The surface this nanobody covers is made mostly of loops, with a few short stretches of strand alongside. It mixes acidic and basic side chains with exposed tyrosine and proline rings. It belongs to the target, an Adenylyl/Guanylyl and SMODS C-terminal sensor domain-containing protein from Betaproteobacteria.

Target sequence: MPKGFNRLPHMHRPKWREATNSKLTINLNAQLYSEQYGQLIRSTKTLEPCSPGYWLRFNATSKVGSPFPDTYKVMWRVTNTDVAAKNANALRGEFYNSHDPWVRWERLSYRGVHMVEAFLIRRSDKVLLGESDPFYVVIE

Starting nanobody (VHH): EVQLVESGGGLVQAGGSLRLSCAASGSIISDNTMGWYRQAPGKQRVVVASIKSNGRTEYSNSVKGRFTISRDNAKNTVYLQMNSLKPEDTAVYYCWLKDIDGDFYWGQGTQVTVSS

Modelled complex:
Amino acid sequence: MPKGFNRLPHMHRPKWREATNSKLTINLNAQLYSEQYGQLIRSTKTLEPCSPGYWLRFNATSKVGSPFPDTYKVMWRVTNTDVAAKNANALRGEFYNSHDPWVRWERLSYRGVHMVEAFLIRRSDKVLLGESDPFYVVIE
Amino acid sequence: EVQLVESGGGLVQAGGSLRLSCAASGSIISDNTMGWYRQAPGKQRVVVASIKSNGRTEYSNSVKGRFTISRDNAKNTVYLQMNSLKPEDTAVYYCWLKDIDGDFYWGQGTQVTVSS
């Protein structure tokens, strides 16, 4: 597990009010694709090396693998840290919307270690209900 | 409250065609991105087509050239014309709406079954 990865200066902080209750569990599942909406190659695990030029499809689910209802929203924080991204002025640390319901697509561009996190928000009052564990993307 | 109601599913022989409809209420479809995803038994939900507020469309490789997404703004309805249907197109098809804030809504789905 990479140390210090969760407190990088370019990471945006969540701006949603945190729930006072126990947080919900959010699982991230990742699949490698030849292109966005293209051919599925395989499922991938955190820290598993992947080649640049491919795509990862991230799907956020409940603890039991079920999709969340449409009364919730998932925001995605995508963080990169490697020297190549820094030198190219392409460091990321922002929040992004889903591309598809509960799905975020990420192209594998810069070699290095990157992080994807999902944040579950209740839409009615914009309360942060939970965060996924980080998924570490290794591009070699 | 945004509500989406899909219709037009059914049983059709391979090579046939179906047109799915998605009637929207509580939101104006021309202001938003609309799309269709499908889910076959035991498989994950996958997007097949979308149409953006500016009319630009996108398709998954598996349906490109066979399916066409379109809309009728006066009826607040989005369509999926499905031609050259194959048994692997068998699934429940869901219409979805993505609003300007990135929030998603979807309906109850309509079953499409393609027999060989």

Every structure and every effect on binding described here comes from computation, not experiment. Residues are numbered sequentially along each chain, rather than by an antibody scheme.

At the start, the binder's CDR3 loop lies against the target's K73, R123 and the loop from S98 to P101, while framework residues reach the target's Y37, R57 and their surroundings. Each trial makes one or more replacements in the best design so far.

## Trial 1: N32S and K98V

How does the variant with N32S and K98V bind compared with the starting design? It is predicted to bind far more weakly, and the starting design stays.

The binder's N32, in CDR1, has no lasting contact with the target. Its K98, in CDR3, hydrogen-bonds to the backbone of the target's S98, which valine's short, nonpolar side chain cannot do. The variant settles into no reliable pose, however, so there are no new contacts to inspect, and neither replacement can be singled out.

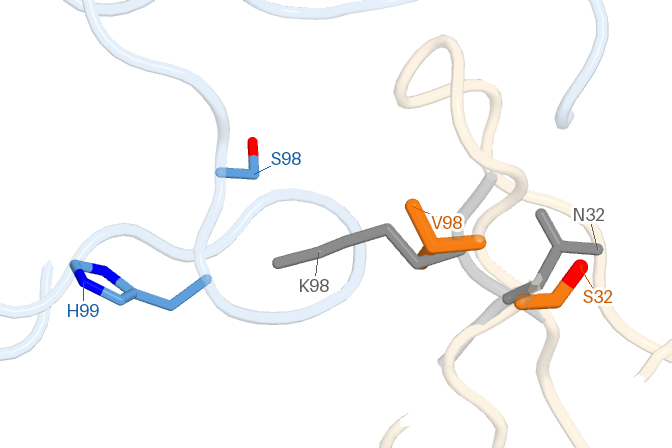
K98V and N32S, laid onto the earlier design's pose near the target's S98 and H99, with old side chains gray, new ones orange and target residues blue. Here and below, any dashes link polar atoms that lie close in one sampled model; only those that persist from model to model count as bonds in the text.

## Trial 2: E58L and Y59I

Do E58L and Y59I enhance affinity over the starting design? Yes, predicted affinity rises, and both replacements are carried forward.

Both sit in CDR2. The binder's E58 only grazes the target's Y37, whereas L58 rests against both Q36 and Y37. Position 59 goes from no steady contact to a light touch on that same tyrosine. Nearby, the binder's S50 now hydrogen-bonds to and presses against it, and N61 reaches the target's Q39. The binder's Q44 and R45 give up their hydrogen bonds to the target's R57, and Q44 also lets go of Q31.

A leucine plausibly suits an aromatic neighbour better than a charged glutamate does, though the gain belongs to the pair.

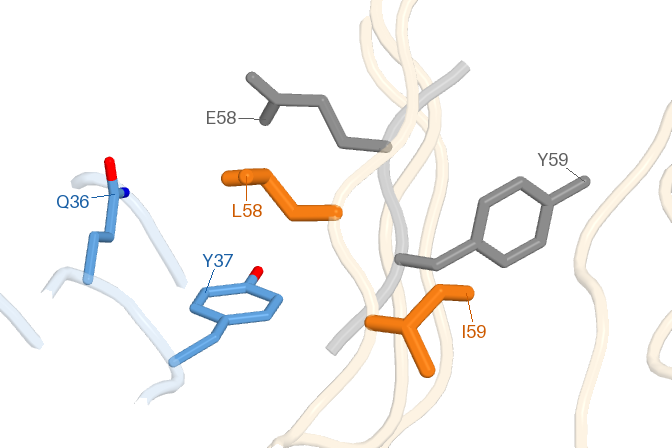
E58L and Y59I beside the target's Q36 and Y37.

## Trial 3: D103E and F104Y

Would D103E and F104Y make the binder better or worse? Much worse, by prediction, and neither is kept.

In CDR3, D103 forms salt bridges with the target's K73 and R123. F104 lies against the target's S98, D100 and P101, and its backbone hydrogen-bonds to R123. Both replacements look mild, adding just a methylene and a hydroxyl, yet the variant has no dependable pose. There may be little spare room here, but the trial cannot say which addition causes the trouble.

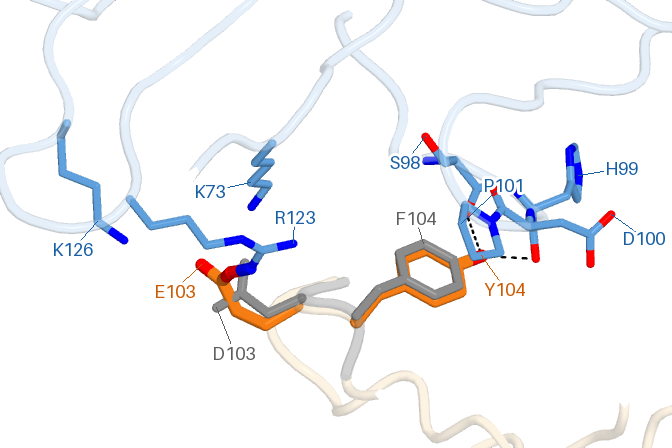
F104Y and D103E with the target's K73, S98 to P101, R123 and K126.

## Trial 4: S50A and D101E

What is the expected outcome of S50A with D101E? Binding is likely impaired, so the trial 2 design stays.

Alanine at CDR2 position 50 still touches the target's Y37 but lacks the hydroxyl that hydrogen-bonded to it. In CDR3, E101 keeps the backbone hydrogen bond that D101 made to the target's K73. Elsewhere, the binder's L58, N61 and W96 lose contact with the target's Q36, Q39 and D100, respectively. The missing hydroxyl is a reasonable suspect, although the longer acid may contribute too.

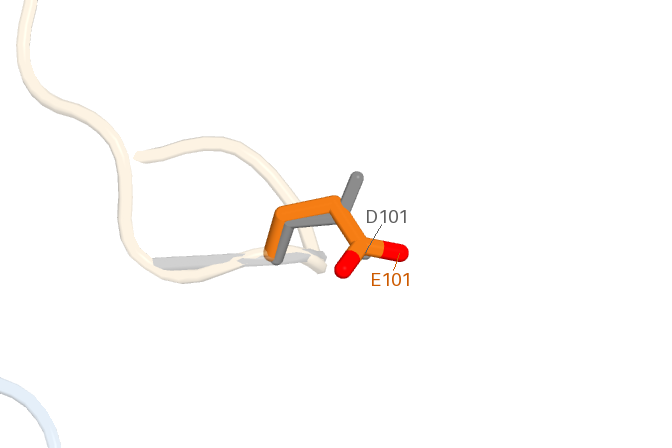
D101E, with no target residue close enough to be drawn.

## Trial 5: G102L

How does the G102L variant bind compared with the best design so far? Far more weakly in the model, so the glycine stays.

G102, in CDR3, just brushes the target's K73 and N97. Leucine makes fuller contact with N97, but across the interface S50 loses its hold on the target's Y37 and L58 leaves Q36. The binder's Q44 and R45 return to the target's R57. Glycine can adopt backbone shapes that other residues resist, so the loop may need its flexibility or small size to seat the rest of the binder.

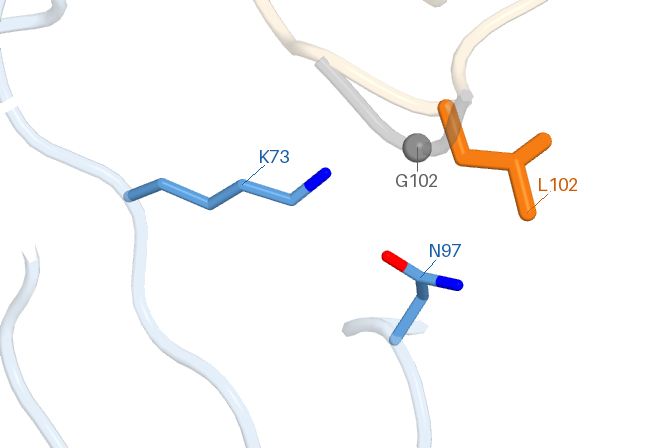
G102L next to the target's K73 and N97.

## Trial 6: D103W

Does D103W enhance affinity over the best design so far? Yes, computed affinity improves, and the tryptophan is carried forward.

The aspartate's salt bridges to the target's K73 and R123 disappear. In their place, the indole ring spreads across the target's Y72, K73, I121, R122, R123 and K126. Lysine and arginine carry their charges on long hydrocarbon stems, so a basic patch can also be a good bed for an aromatic ring. That broad contact appears to outweigh both the salt bridges and the contacts that the binder's V47, N61 and W106 lose elsewhere.

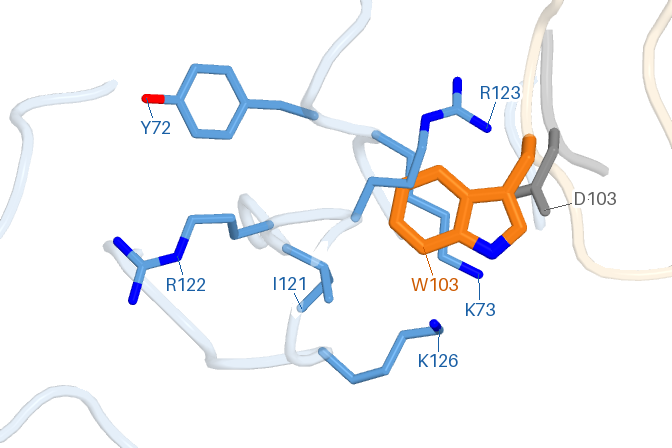
D103W among the target's Y72, K73, I121, R122, R123 and K126.

## Trial 7: W103N

Would W103N make the binder better or worse? Worse, according to the prediction, and W103 stays.

Asparagine reaches only the target's R123, leaving the rest of the patch uncovered. The binder's V47 regains the target's D100, and K98 adds a hydrogen bond to the backbone of the target's H99, but these evidently do not compensate. A small, neutral amide offers neither tryptophan's surface nor aspartate's charge.

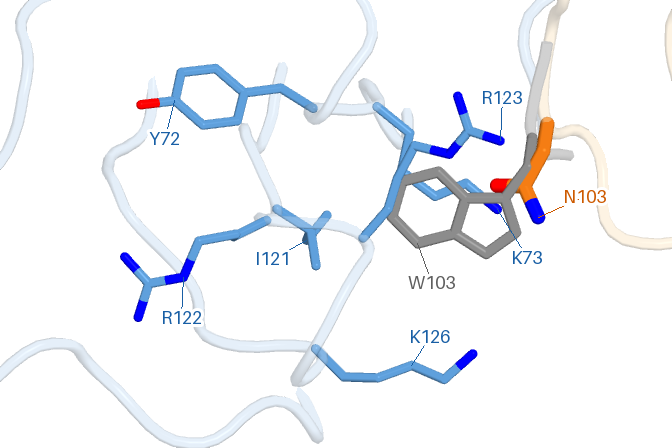
W103N with the target's Y72, K73, I121 to R123 and K126.

## Trial 8: L58F and Y105R

What should we expect from L58F with Y105R? Binding is likely weaker, and both are set aside.

The pose shifts. Where L58 met the target's Q36 and Y37, F58 meets its Y33, Y37 and W105. In CDR3, the binder's Y105 hydrogen-bonded to the target's R123, and arginine now puts a like charge close to it. New hydrogen bonds form, from the binder's S50 to the target's D100 and from K52 to Q36, but S50 and N61 lose theirs to the target's Y37. Charge repulsion, the larger ring or both could be responsible.

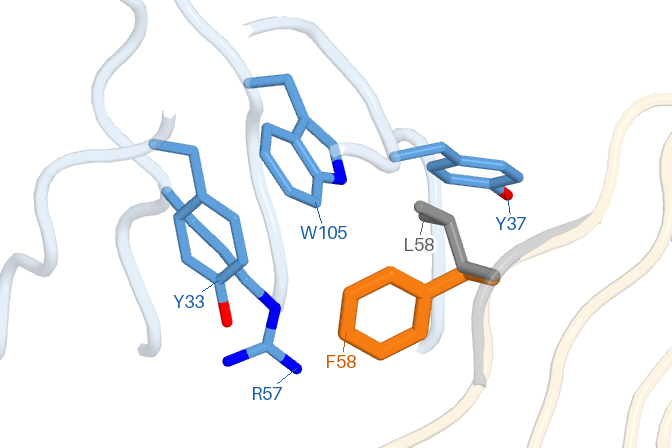
L58F, with the old binder laid onto the new pose, near the target's Y33, Y37, R57 and W105.

## Trial 9: I59F

How does the I59F variant bind compared with the best design so far? About equally well in the model, so I59 is retained.

Isoleucine and phenylalanine both merely skim the target's Y37. Position 59 seems to lie at the rim of the interface, where a larger hydrophobic side chain finds nothing more to cover.

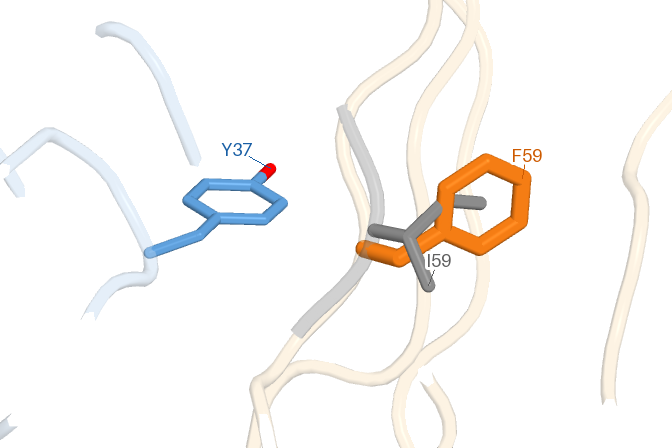
I59F near the target's Y37.

## Trial 10: D101S and W103N

Do D101S and W103N enhance affinity over the best design so far? No, predicted affinity falls steeply, and neither is kept.

The earlier design has D101's backbone bonded to the target's K73 and W103 spread over the patch around it. The variant has no credible pose. W103N alone did less harm in trial 7, which suggests that D101S adds damage of its own, at least when the tryptophan is absent.

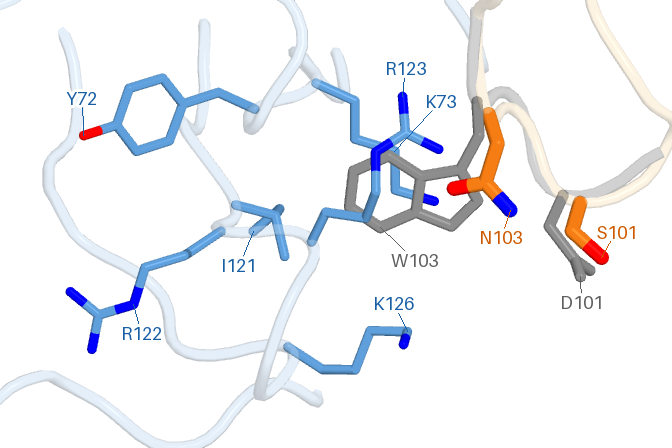
W103N and D101S, laid onto the earlier design's pose, with the target's Y72, K73, I121 to R123 and K126.

## Trial 11: D101Y and Y105L

Would D101Y and Y105L make the binder better or worse? The prediction is worse, so the trial 6 design stays.

Y101 preserves the backbone hydrogen bond to the target's K73. L105 cannot make tyrosine's hydrogen bond to R123, and only grazes the target's R123 and D70. The binder's V47 and W106 gain contacts, but S50, L58 and W103 lose packing against the target's Y37, Q36 and I121, respectively. The lost hydrogen bond may matter, though its effect cannot be separated from the change at 101.

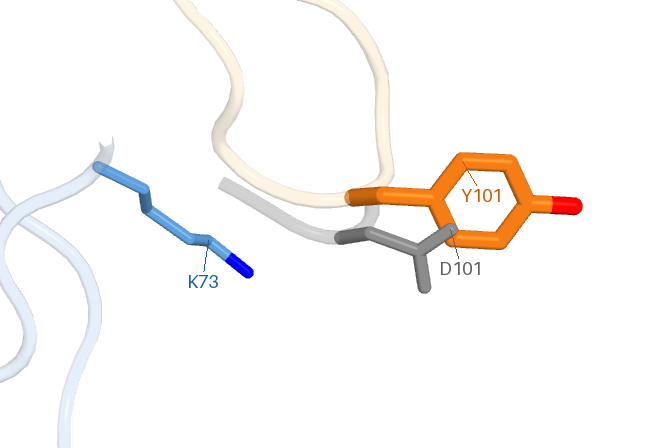
D101Y beside the target's K73.

## Trial 12: W103K

What is the expected outcome of W103K? Binding is likely to suffer badly, and the tryptophan remains.

No convincing pose emerges. Lysine removes the broad ring and would bring a positive charge among the target's K73, R123 and K126. Lost packing compounded by repulsion is a plausible explanation.

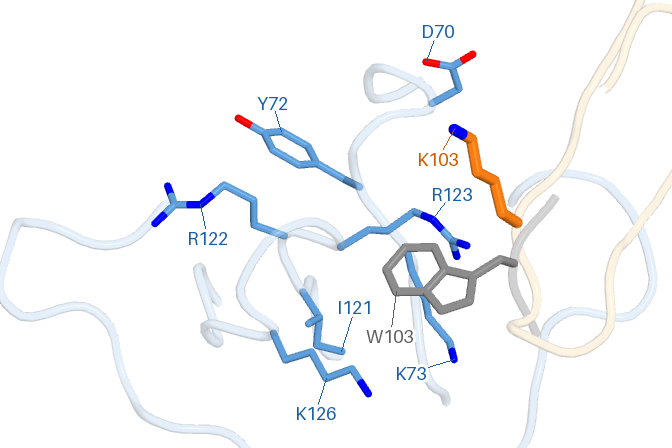
W103K with the target's D70, Y72, K73, I121 to R123 and K126.

## Trial 13: D101L

How does the D101L variant bind compared with the best design so far? It is predicted to bind much more weakly, and D101 stays.

The backbone hydrogen bond to the target's K73 survives, so the local contacts do not explain the drop. Farther away, S50 and L58 lose packing against the target's Y37 and Q36, while Q44 and R45 revert to contacts seen in the starting design. Aspartate may help shape CDR3, which would fit the setbacks of the glutamate, serine and tyrosine variants too, although those carried other replacements.

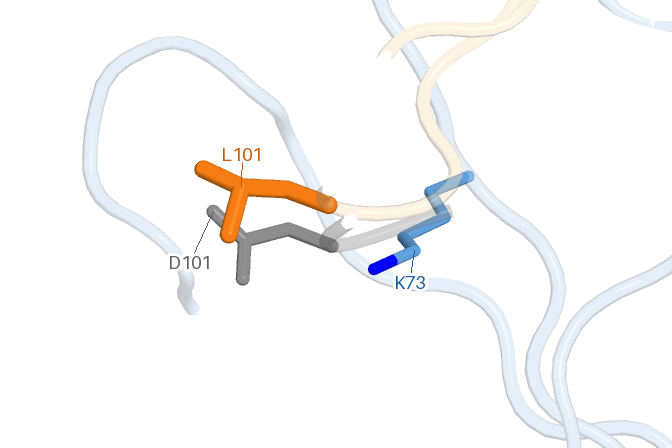
D101L beside the target's K73.

## Trial 14: K98S and Y105D

Do K98S and Y105D enhance affinity over the best design so far? No, predicted affinity is comparable, and the pair is not adopted.

The binder's new S98 only brushes the target's S98, losing the lysine's hydrogen bond to that backbone. Meanwhile, D105 turns the hydrogen bond with the target's R123 into a salt bridge. A loss and a gain may cancel, or neither may matter much. Either way, the K98 hydrogen bond is dispensable in this combination.

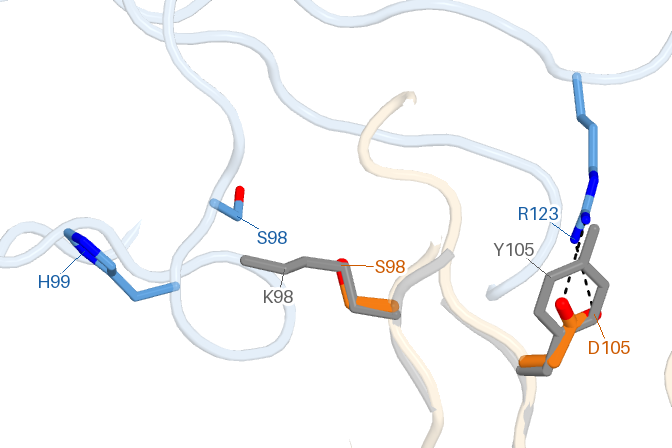
Y105D and K98S with the target's S98, H99 and R123.

## Trial 15: W103S

Would W103S make the binder better or worse? Far worse in the model, and W103 is kept.

Of the patch that tryptophan covered, serine touches only the target's R123, and the pose shifts. S50 loses its grip on the target's Y37, L58 leaves Q36, and Q44 and R45 bond to R57 again. As with asparagine, a small side chain seems unable to stand in for the ring.

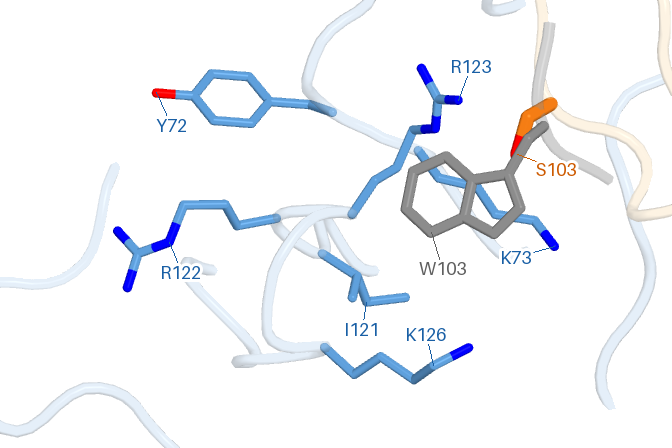
W103S with the target's Y72, K73, I121 to R123 and K126.

## The resulting design

The best design overall comes from trial 6 and carries E58L, Y59I and D103W. It is predicted to bind far better than the starting nanobody, with a confidently modelled interface.

Final sequence: EVQLVESGGGLVQAGGSLRLSCAASGSIISDNTMGWYRQAPGKQRVVVASIKSNGRTLISNSVKGRFTISRDNAKNTVYLQMNSLKPEDTAVYYCWLKDIDGWFYWGQGTQVTVSS

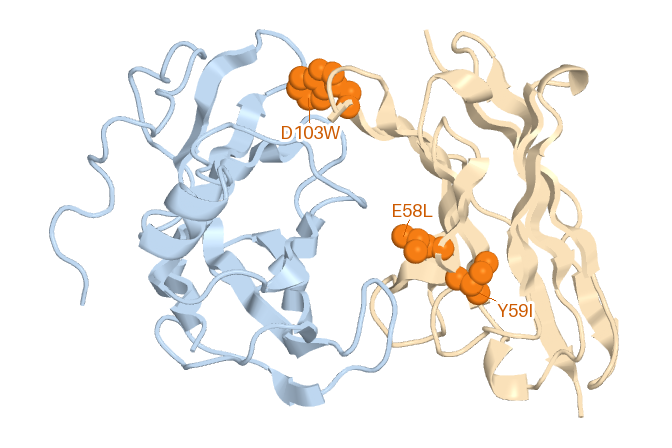
The whole final complex, with the target pale blue, the binder pale orange and the side chains that differ from the start as orange spheres.

## What this target wants

The predictions favor a binder that holds two regions at once. On the basic patch around the target's K73 and R123, they favor a broad aromatic side chain at position 103. Tryptophan does better than aspartate there, while small neutral residues and lysine are best avoided. Around the target's Y37, they favor leucine at 58, the hydroxyl of S50 and the backbone hydrogen bond from N61, although none is tested alone. Position 59 accepts isoleucine or phenylalanine.

Between these regions, the binder's Y37, W96, F104 and W106 gather aromatic rings around the target's P101. The predictions favor keeping aspartate at 101 and glycine at 102, and avoiding bulky hydrophobic replacements at either. At 105, they lean toward a partner for the target's R123, such as tyrosine or aspartate, over arginine or leucine, though that evidence comes only from paired replacements. Finally, they give no reason to chase framework bonds to the target's R57, which return only in variants that loosen their hold on the target's Y37 and are predicted to bind far more weakly.